This binder covers a mostly helical face of general odorant-binding protein 72 isoform X1 from the beetle *Onthophagus taurus*, together with the loops beside it. Greasy side chains lie exposed there among lysines, arginines, glutamines and serines, so the surface offers both hydrophobic contact and positive charge. Insect odorant-binding proteins are small proteins best known for carrying hydrophobic odor molecules. The structures and the binding effects described below were all computed; none was measured in an experiment.

Target sequence: MKGFTAILILFGYVTYCLTANSVSLINLQILFYFISFIGKLTEEQVIQAGKLMRKSCKSKTKSEDAELDQIKSGNFKGITKKGKCYVACILQMTRLVSPDGHLDYNIAKSRVPTLPEPRRAPTLHALEVCKDEGLELTDKCEIAFILAQCFYNDTPEVFKLFNLCGS

Starting binder sequence: NKLKKKIKKKLKKFFKLVKDKDGGISDAEFNEFINSLFSLYDDIESEDEYDLLFDVFHAIEDVFIKNGGDFKNVSKEDVEEIKKKV

This is the structural model for those sequences.
Amino acid sequence: MKGFTAILILFGYVTYCLTANSVSLINLQILFYFISFIGKLTEEQVIQAGKLMRKSCKSKTKSEDAELDQIKSGNFKGITKKGKCYVACILQMTRLVSPDGHLDYNIAKSRVPTLPEPRRAPTLHALEVCKDEGLELTDKCEIAFILAQCFYNDTPEVFKLFNLCGS
Amino acid sequence: NKLKKKIKKKLKKFFKLVKDKDGGISDAEFNEFINSLFSLYDDIESEDEYDLLFDVFHAIEDVFIKNGGDFKNVSKEDVEEIKKKV
């Protein structure tokens, strides 16, 4: 259904561009060759990436599964430094943050097209809402923790992207 | 080492396919390649090996985005940038 809806919208745009006699006709014809696919990563691939990131970041931070599962559930009470640094590790591995730990909005936005289509609009929204979180902080782990809470409060689906790690 | 050899083999196979199809690889072919890279996580024994695999994924992602969401205009320099991560 999504592919069919996208085809119909694109047909309307092509018709408009033909009547406007614009250079975008060539670009729209090239787009027709790729119209059946908009997203590049499947949901399964996102899940596998999350499993790998959790394993890597758990090892690097020496965090424990119980605390990571607590974070995954959206329960941020009593999270230790290890848990906060785990979140920082995840954000750095996804390249959503700069080396200083702050959200890099332009870089994060540029990567949204690589997500499965259902995740794109919610992710853009969360990035817009949360882009200024933690600007006064310098501790990467504390910045990451505030960003994770902001993402969770805005769009839990986006937050779960960082915690789709399998056990 | 063993993980690096496996990654290099998978990259060689994928970019040969890209070249043979003049960049017109299917979604199924791309997904098969990505899944084959994910299958290597069982071979990871150290933090450096996690970083290596993710550096490869990021390099592929960067080439994909640079080329407008496909591999039709992938240059030799792009392929070499990915290979440098290994």

The binder is a minibinder of 86 residues that met the target mainly through its second and third helices. On helix 2, binder residues D27, N31, I34, F38 and Y41 ran along the target from F37 past Q45, Q48 and A49 to L52 and K55. On helix 3, E47, Y50 and D51 sat near target K60, F54 reached the greasy group L52, M53 and M93, and H58, E61 and D62 lay around R95. Farther along helix 3, F64 and I65 touched the target near K40, R111 and T114. Edits were tried in rounds, each on the working design, which was replaced only when a variant was predicted to bind better.

### Round 1: D51W/F64H

Adding D51W/F64H to the binder was predicted to make binding weaker, and the starting design remained the working design. Both residues sit on helix 3. Before the edit, binder D51 formed a salt bridge with target K60, while binder F64 lay against K40 and T114. The variant gave no reliable model of the interface, so its new contacts could not be read. A likely factor is that tryptophan, being uncharged, cannot replace the salt bridge to the lysine. The share owed to histidine at 64 was not separated.

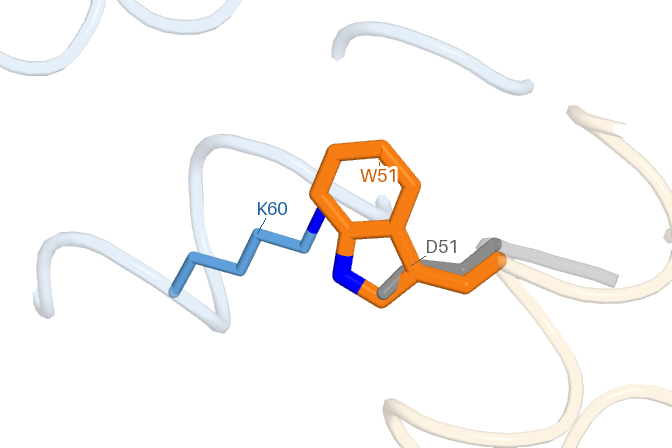
Close-up of D51W beside target K60, with the variant laid onto the earlier design's pose; the old side chain is gray, the new one orange and the target blue. Dashes in these pictures mark polar contacts in a single prediction; the description keeps to bonds found in a majority of the models.

### Round 2: E47K/F64Y

On the matter of E47K/F64Y, predicted binding suffered, and the edits were not kept. Binder E47, near the start of helix 3, had rested against target K60; F64, toward the other end of that helix, touched K40 and T114. Neither new side chain could be placed with confidence. One plausible reason is charge: K47 would bring a second positive group close to K60, where a negative one had been. Tyrosine at 64 was tested only in this company, so its own effect stayed open.

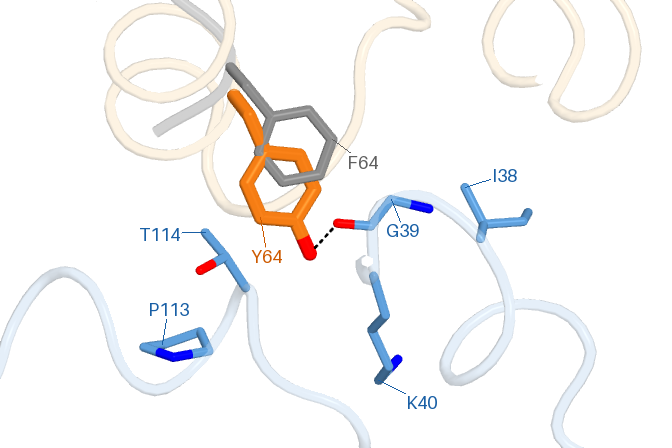
Close-up of F64Y, with target residues I38, G39, K40, P113 and T114.

### Round 3: E47N/F64L

As a variant of the working design, E47N/F64L was predicted to be a stronger binder of the target, and it became the new working design. At position 47 on helix 3, asparagine kept the contact with target K60 and added a hydrogen bond to S59. At position 64, leucine still touched K40 but no longer reached T114. The gain may owe something to asparagine, which is polar and uncharged, and so can hydrogen-bond to a serine beside a lysine. The two edits came together, however, and the split between them is unknown.

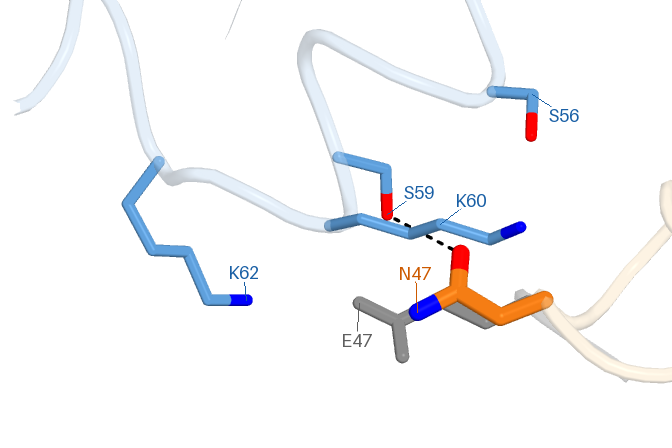
Close-up of E47N, with target residues S56, S59, K60 and K62.

### Round 4: Y50D/D51L

The predicted outcome of Y50D/D51L was a loss of binding to the target, so the working design stood. These neighbors on helix 3 had done different jobs: binder Y50 lay against target L52, K55 and S56, and D51 held its salt bridge with K60. The variant's interface could not be modelled reliably. The pair took away a large aromatic ring at 50 and a negative charge at 51, and either loss could plausibly have hurt. The round does not show which mattered more.

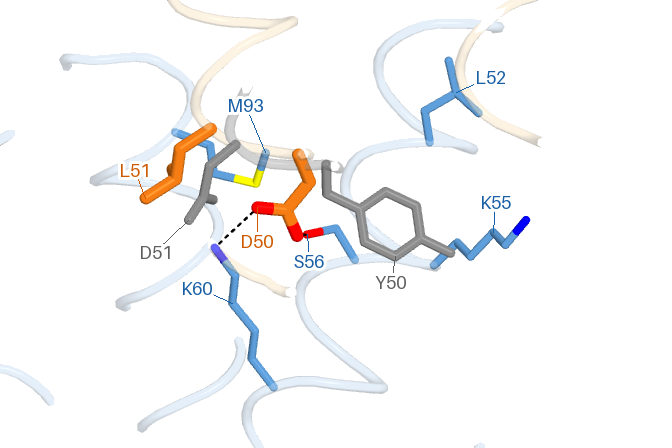
Close-up of Y50D and D51L, with target residues L52, K55, S56, K60 and M93.

### Round 5: D51E

Adding D51E to the binder was predicted to make binding weaker, and aspartate was retained. This was the mildest change made at position 51, since glutamate carries the same negative charge on a side chain one carbon longer. Even so, the salt bridge between binder D51 and target K60 was not confidently reproduced. With the charge unchanged, the extra length is the likeliest cause, which would mean that this spot on helix 3 is sensitive to size as well as charge.

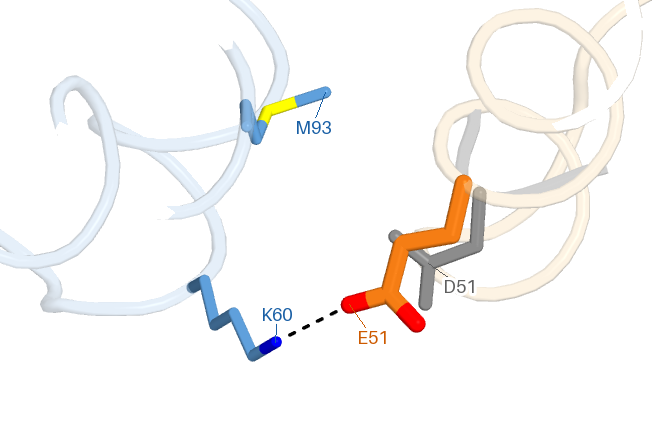
Close-up of D51E, with target residues K60 and M93.

### Round 6: F38I/D51W

On the matter of F38I/D51W, predicted binding suffered, and neither edit was carried forward. Binder F38, in the middle of helix 2, had covered target Q45, Q48 and A49, while D51 on helix 3 paired with K60. No dependable interface was modelled for the variant. Removing the negative charge at 51 probably contributed, as every replacement tried there had come with weaker predicted binding. Whether isoleucine at 38, which is smaller and not aromatic, also cost something cannot be told from this pair.

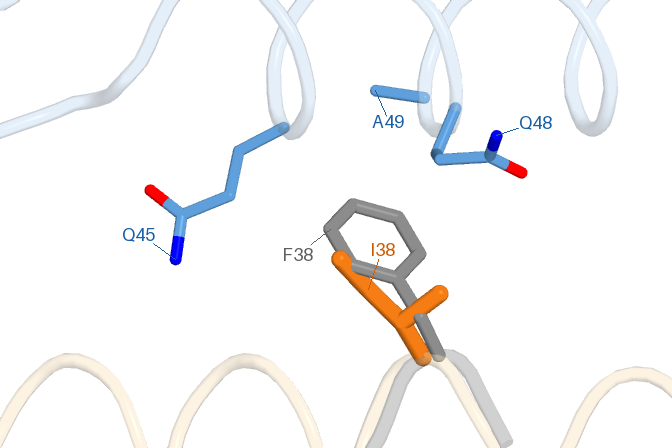
Close-up of F38I, with target residues Q45, Q48 and A49.

### Round 7: N31D

As a variant of the working design, N31D was predicted to be an equally effective binder of the target, and the working design was left as it was. Binder N31, on helix 2, had made a hydrogen bond to target Q45. Aspartate lost it and kept only slight contact with T42 and Q45. Elsewhere, the salt bridge from binder D27 to K40 disappeared, as did the hydrogen bond from the backbone of H58 to R95. Those losses might have been expected to cost binding, and the contacts do not explain why no cost was predicted.

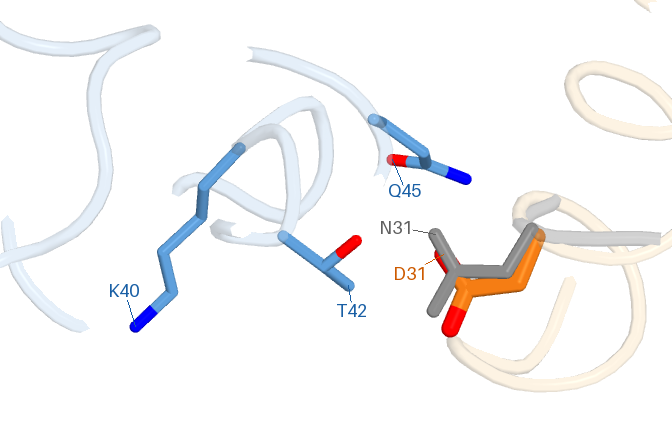
Close-up of N31D, with target residues K40, T42 and Q45.

### Round 8: I34M/F57L

The predicted outcome of I34M/F57L was a large gain in binding to the target, and both edits were taken into the working design. On helix 2, binder I34 had touched target Q45; methionine at that position lay against F37 and L41 instead. On helix 3, F57 had made no steady contact, whereas L57 met F37. Nearby, binder F30 also came against F37, and N31 gained contact with Q45 and a hydrogen bond to the backbone of K40. Some contacts were given up, including those of E61 with R111 and the backbone hydrogen bond from H58 to R95. The gain plausibly reflects more nonpolar surface gathered around F37 and L41, though the two edits were never tested apart.

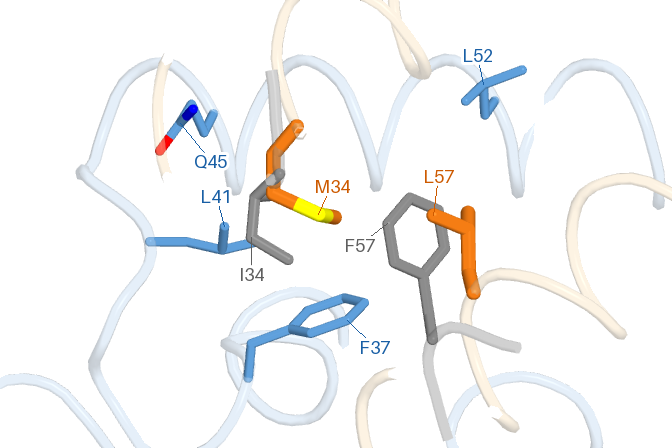
Close-up of I34M and F57L, with target residues F37, L41, Q45 and L52.

### Round 9: Y41E

Adding Y41E to the binder was predicted to make binding tighter, and the edit joined the working design. Binder Y41, near the end of helix 2, had rested on target L52 and K55. Glutamate kept both contacts and added a salt bridge with K55. The likely reason is simple charge pairing: a negative side chain replaced a neutral one beside a lysine. As the only edit in the round, Y41E can be credited with the predicted gain.

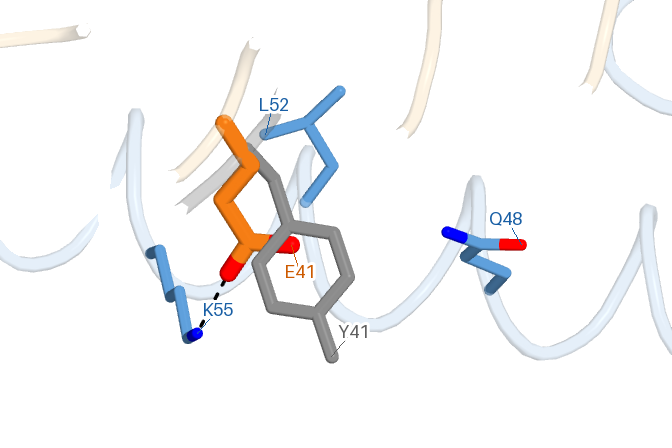
Close-up of Y41E, with target residues Q48, L52 and K55.

### Round 10: L64I

On the matter of L64I, predicted binding was essentially unaffected, and leucine stayed in the working design. Binder L64, on helix 3, touched target F37 and K40; isoleucine kept K40 but lost F37. The salt bridge between binder D27 and K40 was also missing from the variant's model. Leucine and isoleucine are alike in size and greasiness, which fits the small effect, although the lost contacts alone might have suggested a penalty.

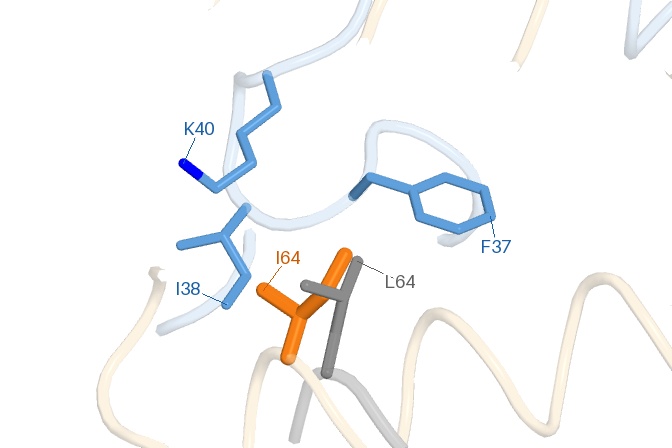
Close-up of L64I, with target residues F37, I38 and K40.

### Round 11: I65L/S75T

As a variant of the working design, I65L/S75T was predicted to be an equally effective binder of the target, and neither edit was adopted. Binder I65, on helix 3, lay against target I38, and leucine did the same. Position 75 is in a binder loop without steady target contact, before or after the edit. The result fits one nonpolar side chain standing in for another of equal size, alongside a conservative change away from the interface.

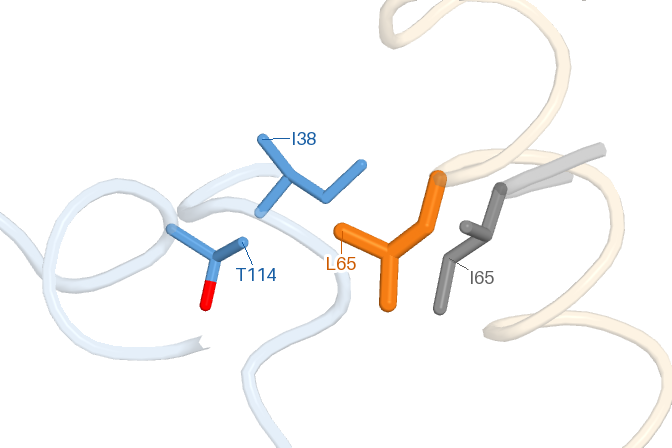
Close-up of I65L, with target residues I38 and T114.

### Round 12: D22N/S75T

The predicted outcome of D22N/S75T was no real change in binding to the target, and the working design was kept. Both positions are in binder loops, and neither the old nor the new side chains made steady contact with the target. D22N removed a negative charge and S75T added a methyl group, but with no target residue nearby, neither change had an obvious route to affecting the interface.

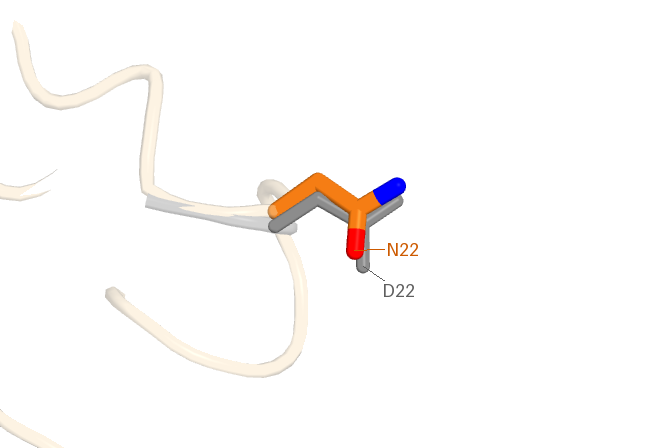
Close-up of D22N, with no target residue near enough to be drawn.

### Round 13: F30Q

Adding F30Q to the binder was predicted to make binding much weaker, and phenylalanine was retained. Binder F30, on helix 2, lay against target F37 and K40. Glutamine kept only a marginal contact with K40. Its neighbors suffered too: N31 lost its contact with Q45, and M34 lost F37 and L41. The probable reason is that a polar side chain is a poor substitute for an aromatic one against F37. With no other edit present, the large predicted loss belongs to this change.

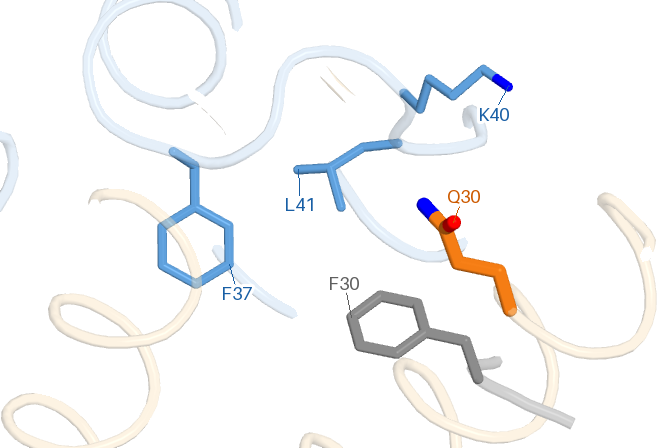
Close-up of F30Q, with target residues F37, K40 and L41.

### Round 14: N35D/I65L

On the matter of N35D/I65L, predicted binding was essentially unaffected, and the working design did not change. Binder N35, on helix 2, made a hydrogen bond to target Q45, and aspartate made one as well. On helix 3, leucine at 65 again took over isoleucine's contact with I38. Since both replacements preserved the contacts of the originals, the flat result is unsurprising. Q45 is uncharged, so the added negative charge had no evident partner there.

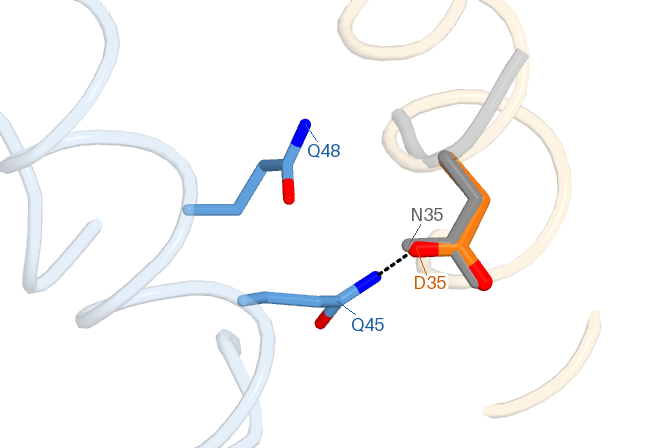
Close-up of N35D, with target residues Q45 and Q48.

### Round 15: N47W/L64Y

As a variant of the working design, N47W/L64Y was predicted to be a much weaker binder of the target, and both edits were dropped. On helix 3, W47 still touched target K60 but lost S59 and the hydrogen bond to it, while Y64 kept K40 and lost F37. The whole binder also shifted in the model. F30 came away from F37, and N31 lost its contact and backbone hydrogen bond with Q45. New contacts from F38 to L52, E41 to Q48 and F54 to A49 did not make up for this. Bulkier side chains at both positions may have forced the shift, but the round cannot say which one did.

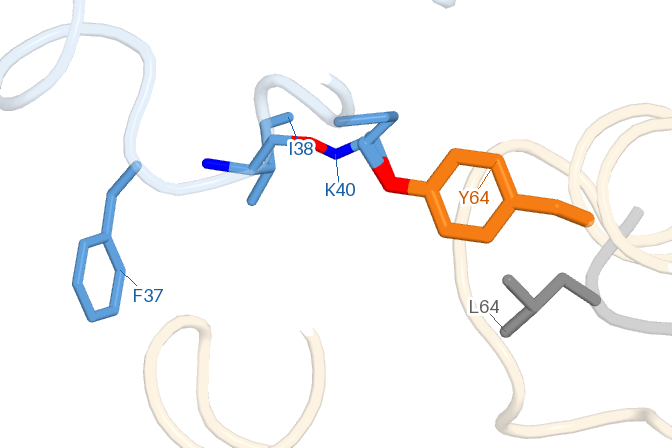
Close-up of L64Y, with target residues F37, I38 and K40.

### Round 16: D27E

The predicted outcome of D27E was a large loss of binding to the target, and aspartate remained. Binder D27, at the start of helix 2, formed a salt bridge with target K40. Glutamate, with the same charge but a longer side chain, rested against F37 instead. Contacts from N31 to Q45 and from L57 to F37 were lost, while E61 paired with R111 and I65 reached T114. The added length probably disturbed the fit around F37. The missing salt bridge is not a sufficient explanation, because N31D and L64I lost it as well without a predicted penalty.

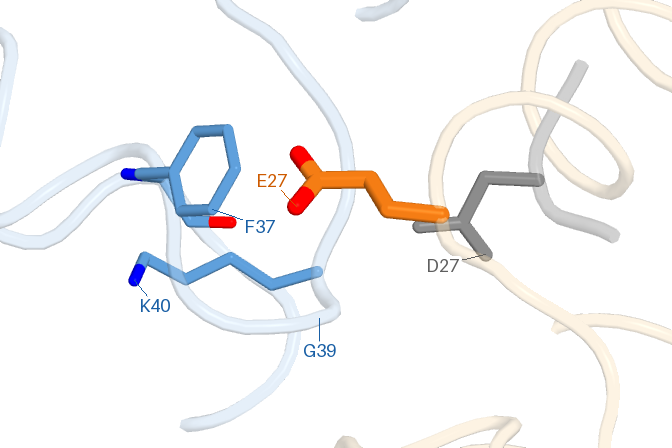
Close-up of D27E, with target residues F37, G39 and K40.

### Round 17: N35W

Adding N35W to the binder was predicted to make binding no different, so asparagine stayed. Binder N35 had its hydrogen bond to target Q45. Tryptophan gave that up for broader contact with E44, Q45 and Q48, and E41 gained a hydrogen bond to Q48. The extra contact brought no predicted benefit. Perhaps a large nonpolar ring gains little against such polar neighbors.

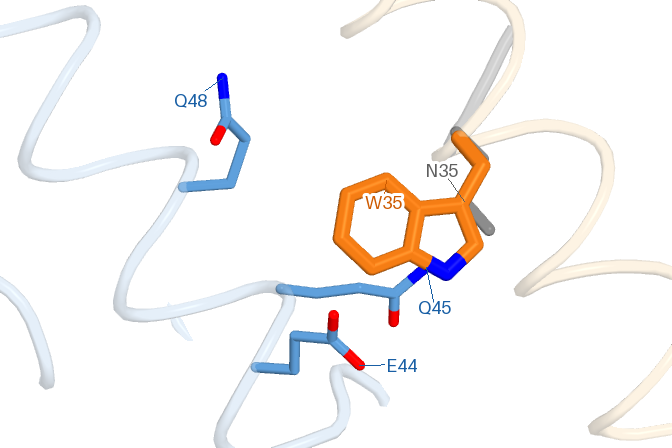
Close-up of N35W, with target residues E44, Q45 and Q48.

### The final design

The best design overall was the one reached with Y41E. It carried E47N, F64L, I34M, F57L and Y41E, and was predicted to bind far better than the starting design, with a confidently modelled interface.

Final binder sequence: NKLKKKIKKKLKKFFKLVKDKDGGISDAEFNEFMNSLFSLEDDIESNDEYDLLFDVLHAIEDVLIKNGGDFKNVSKEDVEEIKKKV

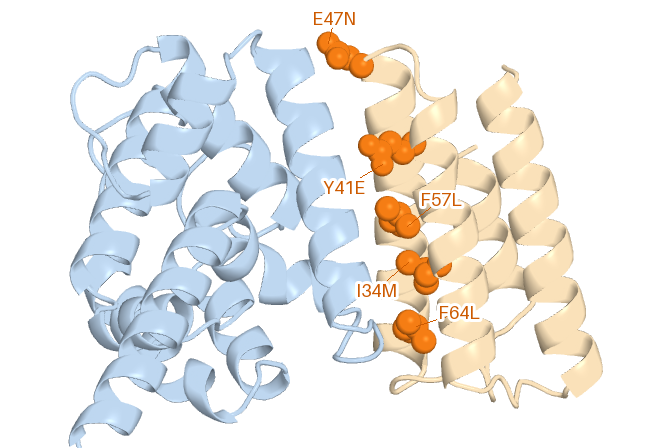
The whole final complex, with the target in pale blue, the binder in pale orange and the side chains that differ from the start shown as orange spheres.

### What this target favors in a binder

The predictions favor a nonpolar cluster around target F37 and L41. Binder F30 is its clearest member, since glutamine there brought a large predicted loss. Methionine at 34 and leucine at 57 came with a large predicted gain, but only as a pair. At 64, leucine and isoleucine performed alike, while histidine and tyrosine appeared only in losing pairs, so small aliphatic side chains are the safer choice.

Around this cluster, the predictions favor negative charge matched to the target's lysines. Glutamate at 41 suits K55, a result seen in isolation. Aspartate suits position 51, opposite K60, and position 27, near K40; in both places the longer glutamate was predicted to be worse, so the right charge on the wrong length should be avoided. At 47, asparagine is favored for its contacts with S59 and K60, while lysine and tryptophan did poorly, though always with a second edit.

Binder Y50 and F38 supply aromatic contact with the helical face, but they were changed only in losing pairs, so their importance is likely rather than shown. F54, H58, E61 and D62, which meet the greasy patch near M93 and the charge of R95, were never varied. Positions 31, 35 and 65 tolerated the changes tried, and the loop positions 22 and 75 offered no predicted gain.